# Interface mutations in a minibinder designed against RsfS

Target, the ribosomal silencing factor RsfS from Thermotogota (possibly a single domain of it): MRDVLEELRLLLKLMREKEAIDPVVLDMRKTPLPTDYFVIVTANSQIHMGALRDAIVEFFESNGHPLIYFDKGTNYDWLLIDAGDIVVHVFTQRGREFYDLEGLWETTAVRLD

Starting minibinder, 92 residues: QRRRFSSPTVYIKALKKALGANKDGTKDPEAVMKYLSSEEFLEHLRSLPKEDAELLVEIFAIALYKYFPDYKEEFEEVLEELEEIVEEIEEQ

In silico complex, binder last:
């Protein structure tokens, strides 16, 4: 059976290998959102953002984890990959600061390190 | 369980659209409240199952108070209108 914490560890390893900046995992299960985990990273460019998206999509597909939705173009400040119980957010630095998802959910989400 | 019926994408995309500021770098509480009163948003809200519409309004209440703490009274009026619309949605 799929172990979500092991899947998250492997996803984080992939993102580090692809030089994603400042990865954060939030446990969203106590929030009202219908998901279990957020993964939040920063890309340093639109090219890097696209490369991260492609690697993460391939990771989920090769892991037998169906995707519900992902942004196919480049959203130049926020790119979404929705795997249902895991949602990955790839931001520019400016987008990450502006939307501040970590602050928005800070009272109910639990940061995992 | 029933959480697989509703996708987190629905709520995240709605929040992103309402904030509308990713291009100019500012959050404008009046622009957000105008969007939440717009026919575009209200048609979207009415198109959702009632449980999902209730959740969307809850998410906006959380976000508005967090992002714009100085606008609480103005948001209360907008949120009350949204809650009335959600109350009118028929359950499936």
């Amino acid at each position: 059976m799929r172990d979500v914490l092991e899947e998250l560890r492997l996803l984080l390893k992939l993102m580090r290998e692809k030089e994603a900046i400042d990865p954060v995992v939030l446990d969203m299960r106590k929030t009202p959102l219908p998901t279990d985990y957020f993964v939040i990273v920063t890309a340093n460019s639109q090219i890097h953002m696209g490369a991260l998206r492609d690697a993460i999509v391939e990771f989920f597909e090769s892991n037998g984890h169906p995707l519900i939705y992902f942004d196919k173009g480049t959203n130049y400040d926020w790119l979404l990959i929705d795997a249902g119980d895991i949602v990955v957010h790839v931001f520019t630095q400016r987008g990450r600061e502006f939307y501040d998802l970590e602050g928005l959910w800070e009272t109910t989400a639990v940061r995992l390190d | 369980q029933r959480r697989r019926f509703s996708s987190p994408t629905v709520y995240i995309k709605a929040l992103k659209k309402a904030l509308g500021a990713n291009k100019d770098g500012t959050k404008d509480p009046e622009a957000v409240m105008k969007y939440l009163s717009s026919e575009e948003f209200l048609e979207h809200l009415r198109s959702l199952p009632k449980e999902d519409a209730e959740l969307l309004v809850e998410i906006f209440a959380i976000a508005l108070y967090k992002y714009f703490p100085d606008y609480k009274e103005e948001f209360e009026e907008v949120l009350e209108e949204l809650e009335e619309i959600v109350e009118e949605i028929e359950e499936q």

The site spanned a β-sheet face of the target, an adjoining loop (P32 to D36) and a largely helical patch (F98 to E106). Binder helix 1 lay across the sheet, where its I12 sat among hydrophobic side chains and its T9, K13 and K16 made polar contacts. Binder helix 4 ran from the target loop to the helical patch, which the binder loop following helix 1 also reached.

All structures were computed, and every effect on binding came from a calculated assessment of the interface rather than from experiment. Each variant was built from, and compared with, the best design so far, called the incumbent. Mutated positions always refer to the binder.

## Helix 1 and its flanking loops

The first variant combined P to I at position 8 with L to I at position 55 and was predicted to be harmless, with no clear gain. In helix 1, P8 had rested against target T35, D82 and V87. I8 exchanged T35 for target L33 and P34 and hydrogen-bonded through its backbone to D82. However, I55 in helix 4 only grazed target P32, and binder I12 lost target F38, so gains and losses may have cancelled. The starting design remained the incumbent.

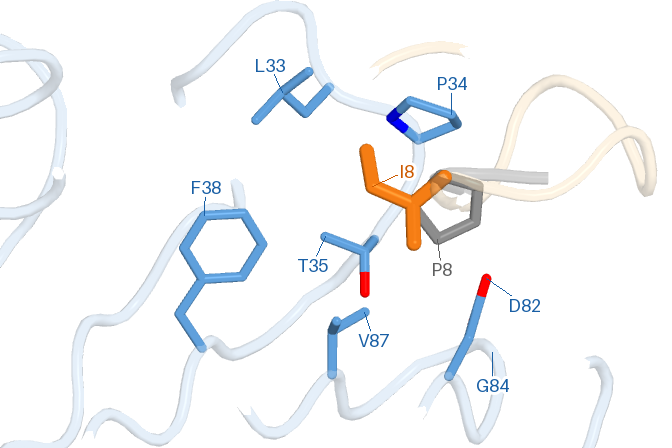
P to I at position 8, with the old side chain gray, the new one orange, and target residues, including L33, P34, D82 and V87, blue. Throughout, dashed lines are the polar contacts of just the one model drawn; only those that persist from model to model count as bonds in the text.

With Y to R at position 11 and A to M at position 21, the design greatly underperformed in silico and could not be placed reliably on the target. Y11 had covered target L33 and P34, whereas A21 had no steady contact. A charge beside that nonpolar loop was the likelier cause, although neither mutation was tested alone.

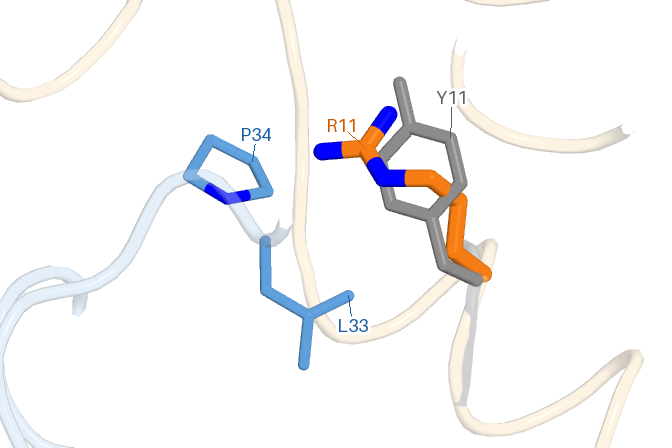
Y to R at position 11, beside target L33 and P34.

S to D at position 7 and T to W at position 26, both in loops, were together predicted to be very harmful. D7 gave up the serine's contact with target I68, binder P8 lost target T35 and V87, and the backbone of binder T9 no longer bonded to target D82. New hydrogen bonds from binder W26 and Y67 to the helical patch did not compensate. Repulsion between D7 and target D82 may have unseated the start of helix 1.

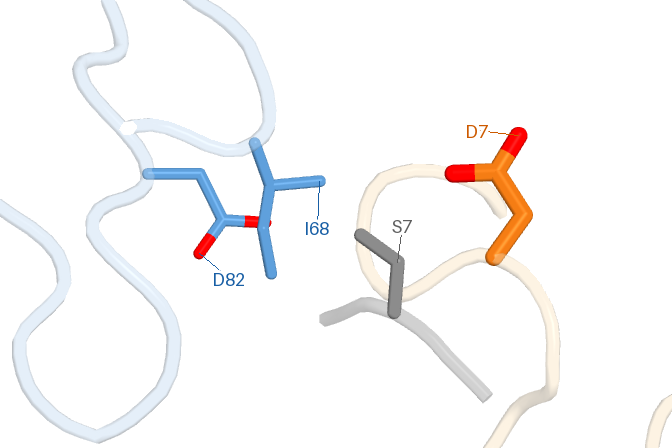
S to D at position 7, with target I68 and D82.

## The helical patch and target W78

A variant carrying V to T at position 32 and Y to R at position 67 outperformed the starting design in silico and became the incumbent. Position 32, in helix 2, made no steady target contact in either form. In helix 4, Y67 had hydrogen-bonded to the backbone of target Y99; R67 bonded to the backbones of both F98 and Y99 and still lay against L104. Binder K16 gained contact with target Y99, while binder K13 and K27 each lost a hydrogen bond. Arginine can donate to several carbonyls at once, which plausibly helped, but its effect was not separated from that of T32.

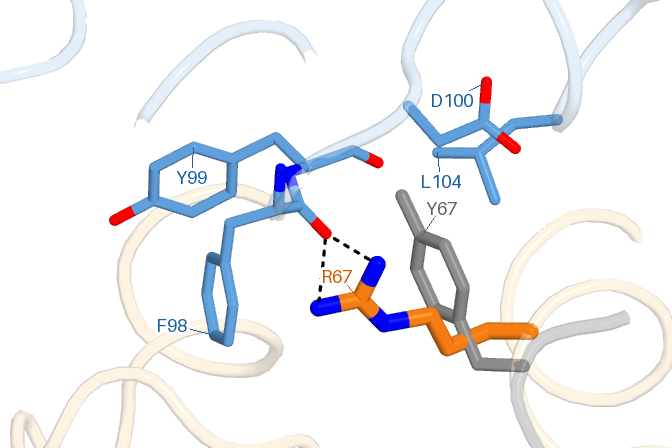
Y to R at position 67, with target F98, Y99, D100 and L104.

K to N at position 16, paired with I to V at position 62, underperformed the new incumbent by a wide margin in silico. N16 still touched target W78 and Y99 but lacked the lysine's hydrogen bond to the W78 backbone. V62 kept target W105 and lost P32. Both shorter side chains appeared to lack the necessary reach.

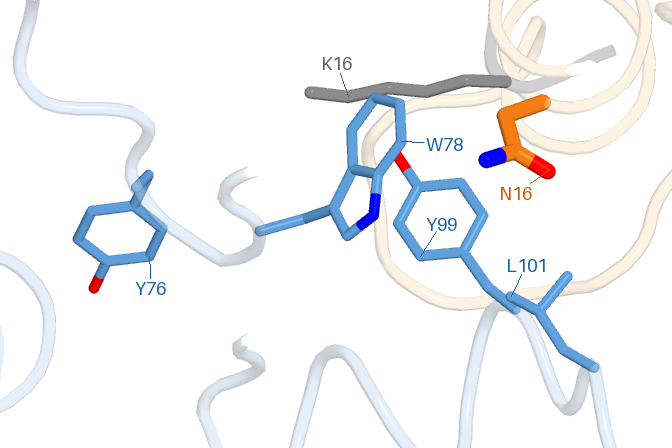
K to N at position 16, near target Y76, W78 and Y99.

L to A at position 15 with R to K at position 67 was predicted to be severely harmful, and no dependable complex emerged. L15 had only brushed target L104 and W105, but alanine may have left a cavity there. Lysine kept the charge of R67 without the branched head suited to bridging the target F98 and Y99 backbones. Either loss could have been responsible.

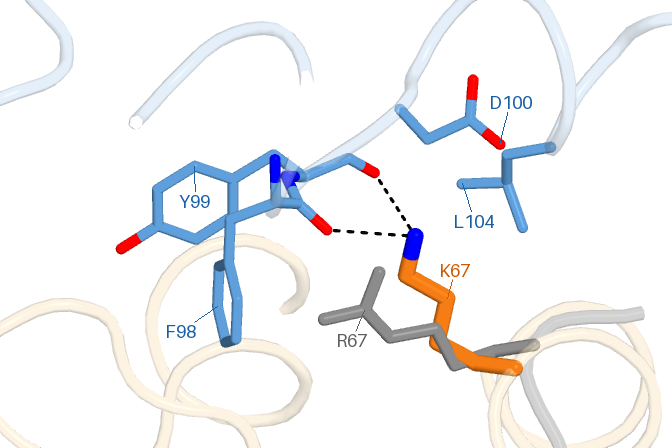
R to K at position 67, with target F98, Y99 and L104.

Combining Y to V at position 11 with K to L at position 16 gave a variant that strongly underperformed in silico. V11 retained contact with target P34, and L16 with target W78 and Y99, but a leucine side chain cannot hydrogen-bond to the W78 backbone. Asparagine had lost the same bond, suggesting that nonpolar contact alone was insufficient here, though the smaller V11 may also have contributed.

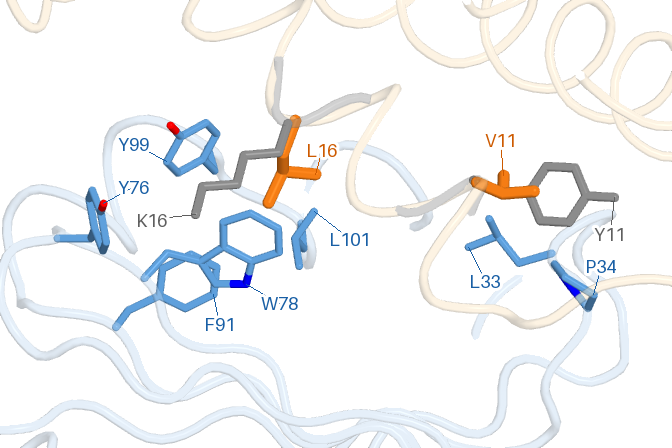
K to L at position 16 and Y to V at position 11, with target P34, W78 and Y99.

## The sheet face

I to A at position 12 and A to R at position 63 were jointly predicted to be very harmful, leaving the binding mode uncertain. I12 had filled a surface formed by target F38, W78, L80, V87 and H89, which a methyl group could scarcely cover. A63, in helix 4, had been close to target L104 and W105, where a long charged side chain probably also fitted poorly.

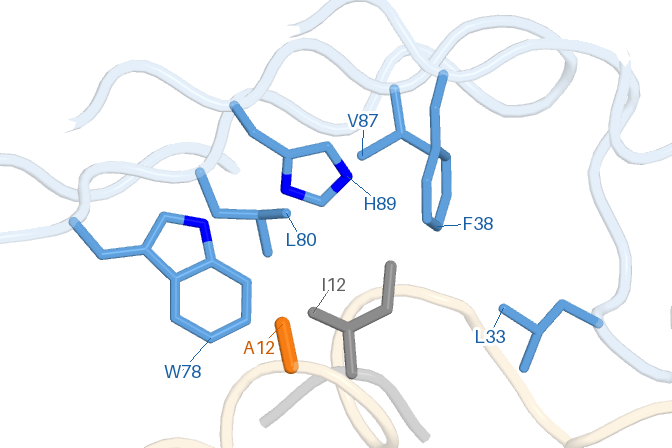
I to A at position 12, among target F38, W78, L80, V87 and H89.

The variant with T to H at position 9 and L to V at position 19 underperformed in silico, though less severely. H9 preserved the threonine's contacts with target Y69 and L80 and its hydrogen bonds to D82, and V19 still met target Y99. The contacts did not explain the decline.

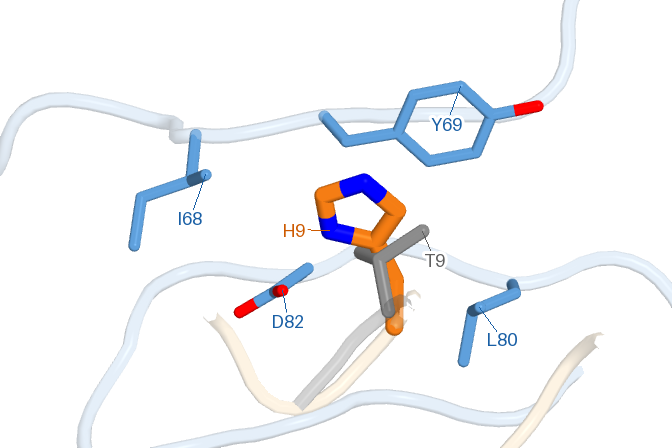
T to H at position 9, with target I68, Y69, L80 and D82.

## The rim and center of the interface

G to Y at position 25 plus T to F at position 26 was predicted to be highly harmful and yielded no reliable placement. Both original residues lay in the loop after helix 1 and only skimmed target F98, with G25 also near target R94. The loop may have needed glycine's backbone freedom, or lacked room for two rings.

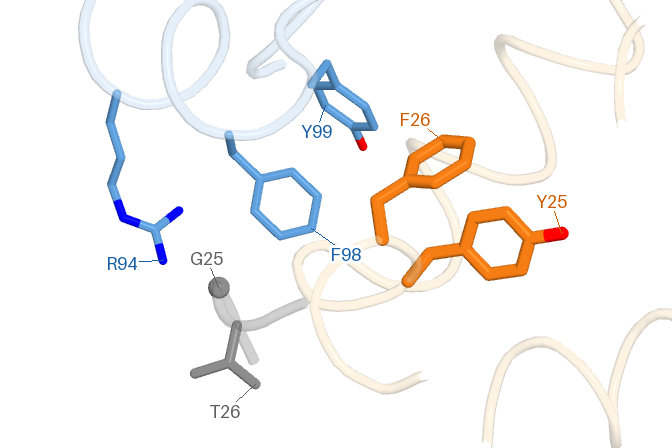
G to Y at position 25 and T to F at position 26, overlaid on the earlier design's pose beside target R94, F98 and Y99.

D to H at position 24 and K to R at position 66 left performance essentially unchanged in silico and were not retained. Position 24 stayed at the fringe of target R94. R66 kept the lysine's salt bridge to target E106 and its contact with L104, adding a hydrogen bond to the target G103 backbone. Either positive side chain seemed to serve.

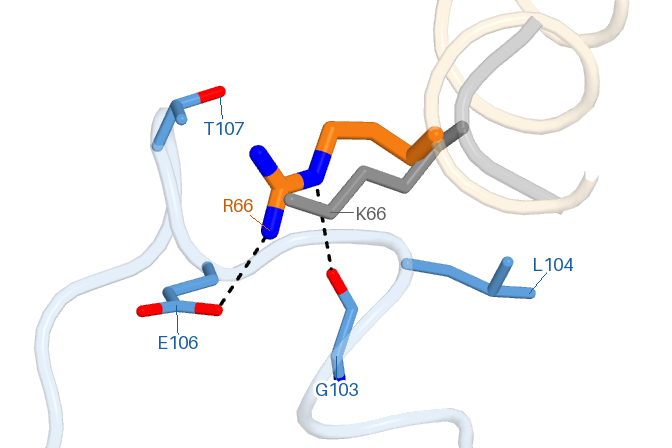
K to R at position 66, with target G103, L104, E106 and T107.

The pair L to M at position 15 and L to F at position 19 was predicted to be harmless, but it did not displace the incumbent. M15 settled against target W105, and F19 reached target L104 as well as Y99. This side of helix 1 apparently accepted other hydrophobic residues without profiting from the added contact.

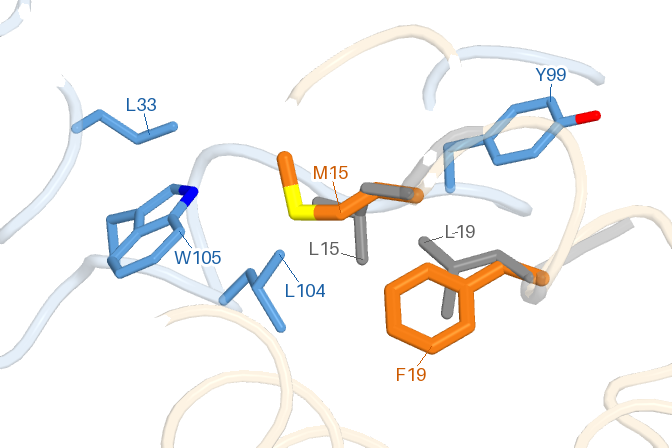
L to M at position 15 and L to F at position 19, with target Y99, L104 and W105.

With I to K at position 12 and D to L at position 24, the binder underperformed drastically in silico, and its position on the target was unresolved. D24 was peripheral and had tolerated histidine, so suspicion fell mainly on K12. Burying a charge against target F38, W78 and L80 would be expected to be costly.

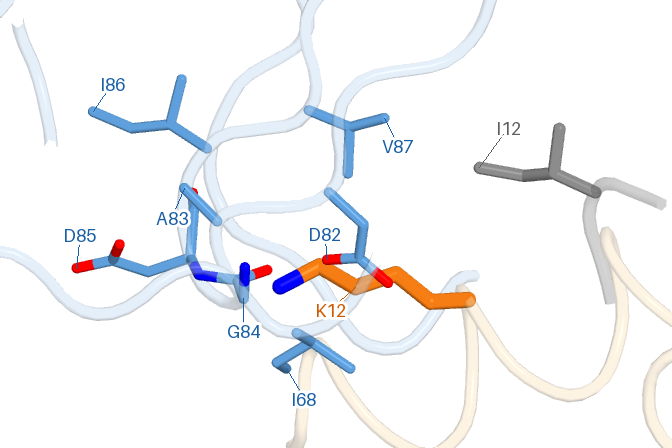
I to K at position 12, overlaid on the earlier design's pose, with target I68, D82, D85 and V87.

S to M at position 7, together with A to W at position 63, was predicted to be very harmful. M7 met target P34 instead of I68, and W63 pressed against target L104. The binder shifted, and its T9 lost the backbone hydrogen bond to target D82. As with arginine, bulk at position 63 may have prevented close seating, although the earlier variant mutated at position 7 had lost that bond too.

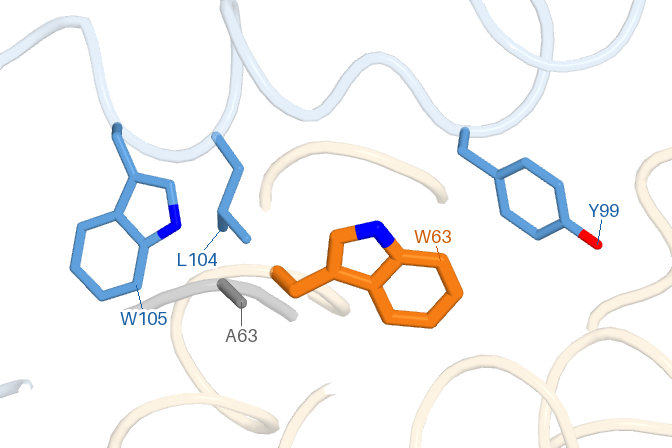
A to W at position 63, with target Y99, L104 and W105.

## The acidic residues and loops around the site

R to L at position 2 with E to L at position 58 matched the incumbent in silico and was not carried forward. Near the binder's N terminus, R2 had touched target P34, bonded to the T35 backbone and formed a salt bridge with D36; L2 did none of this. L58 lay against target P32, as the glutamate had. The contacts of R2 appeared dispensable, perhaps because they were exposed to solvent.

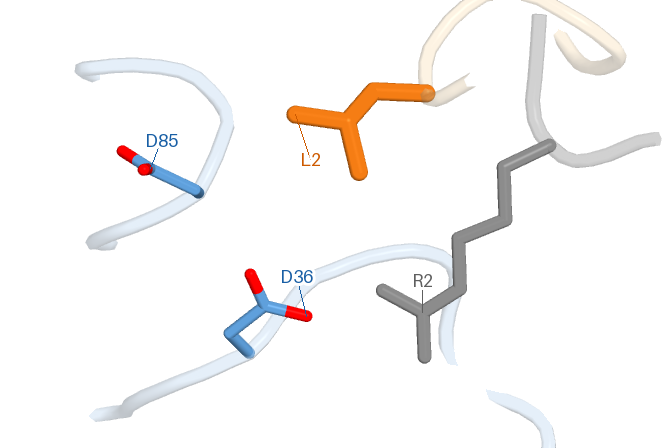
R to L at position 2, with the old binder overlaid on the new pose near target D36 and D85.

R to E at position 2 and K to R at position 16 were predicted to be harmless, and the incumbent stood. E2 made no steady target contact. R16 kept the hydrogen bond to the target W78 backbone and formed a salt bridge with target D71, but binder K13 lost its own bridge to D71. A long hydrogen-bond donor seemed sufficient at position 16, with the salt bridge merely changing hands.

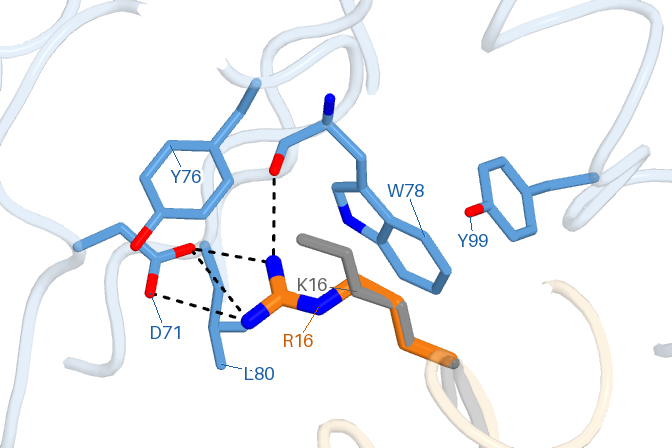
K to R at position 16, with target D71, W78 and Y99.

P to A at position 8 combined with T to K at position 26 was predicted to be helpful, and this variant became the incumbent. P8 had contacted target T35, D82, G84 and V87, whereas A8 rested on target P34 and T35. K26, like the threonine, only grazed target F98. Alanine may have eased the seating of helix 1, or lysine may have complemented the acidic target, but the contacts offered no clear explanation.

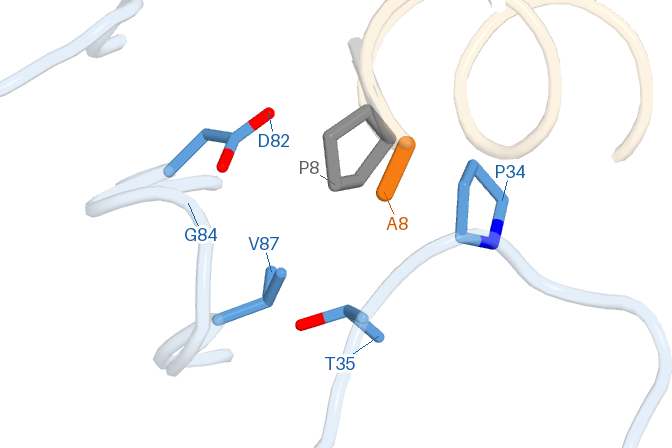
P to A at position 8, with target P34, T35, D82 and V87.

K to W at position 26 with E to V at position 58 greatly underperformed that incumbent in silico. W26 gained contact with target Y99, while V58 lost target P32. Leucine had been tolerated at position 58, so valine's shorter reach or lower helix propensity was a likelier problem than lost charge. Every variant with an aromatic residue at position 26 fared poorly, though each also carried a second mutation.

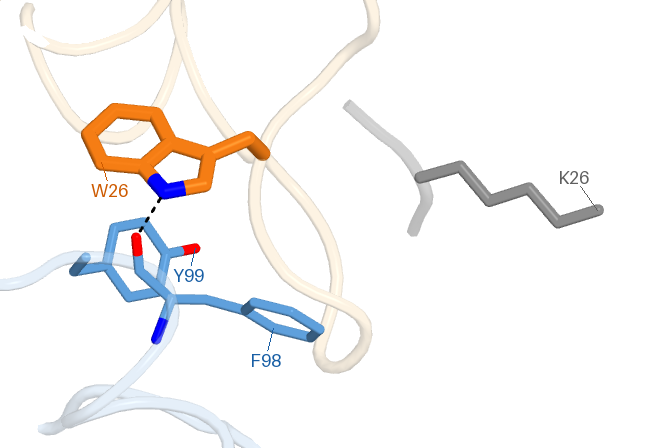
K to W at position 26, with the old binder overlaid on the new pose beside target F98 and Y99.

## The complete interface

The best design carried P to A at position 8, T to K at position 26, V to T at position 32 and Y to R at position 67. It far outperformed the starting design in silico, and its interface was predicted with confidence.

Final sequence: QRRRFSSATVYIKALKKALGANKDGKKDPEATMKYLSSEEFLEHLRSLPKEDAELLVEIFAIALYKRFPDYKEEFEEVLEELEEIVEEIEEQ

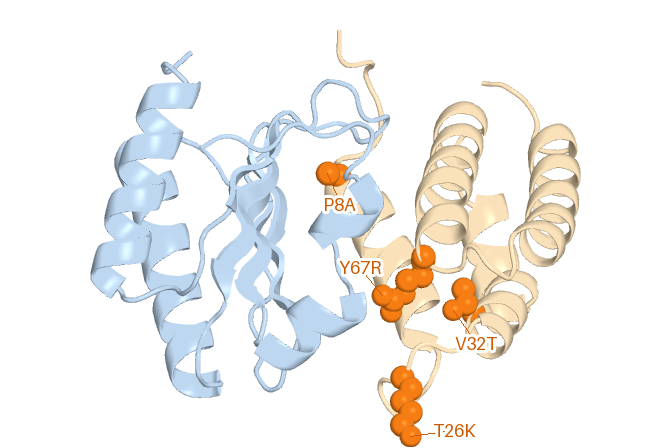
The final complex, with the target pale blue, the binder pale orange and side chains that differ from the start as orange spheres.

Because mutations came in pairs, preferences at single positions remained inferences. On the sheet, the predictions favored a substantial hydrophobic residue, isoleucine, at binder position 12, flanked by T9 bonding to target D82 and K13 pairing with target D71. They favored lysine or arginine at position 16 to reach the target W78 backbone, and tyrosine at position 11 over target P34. At the helical patch, they favored arginine at position 67 for the target F98 and Y99 backbones, a positive residue at 66 for target E106, a small residue at 63, and sizeable hydrophobic residues at 15 and 19. Binder positions 2 and 24 appeared more permissive.

The predictions disfavored variants that put charge or smaller side chains at positions 11 and 12, bulk at 63, aromatic rings at 25 and 26, or valine at 58 and 62, as well as those that replaced binder S7. Overall, they favored a snug hydrophobic center bordered by long donors to the target backbone over simply adding contacts.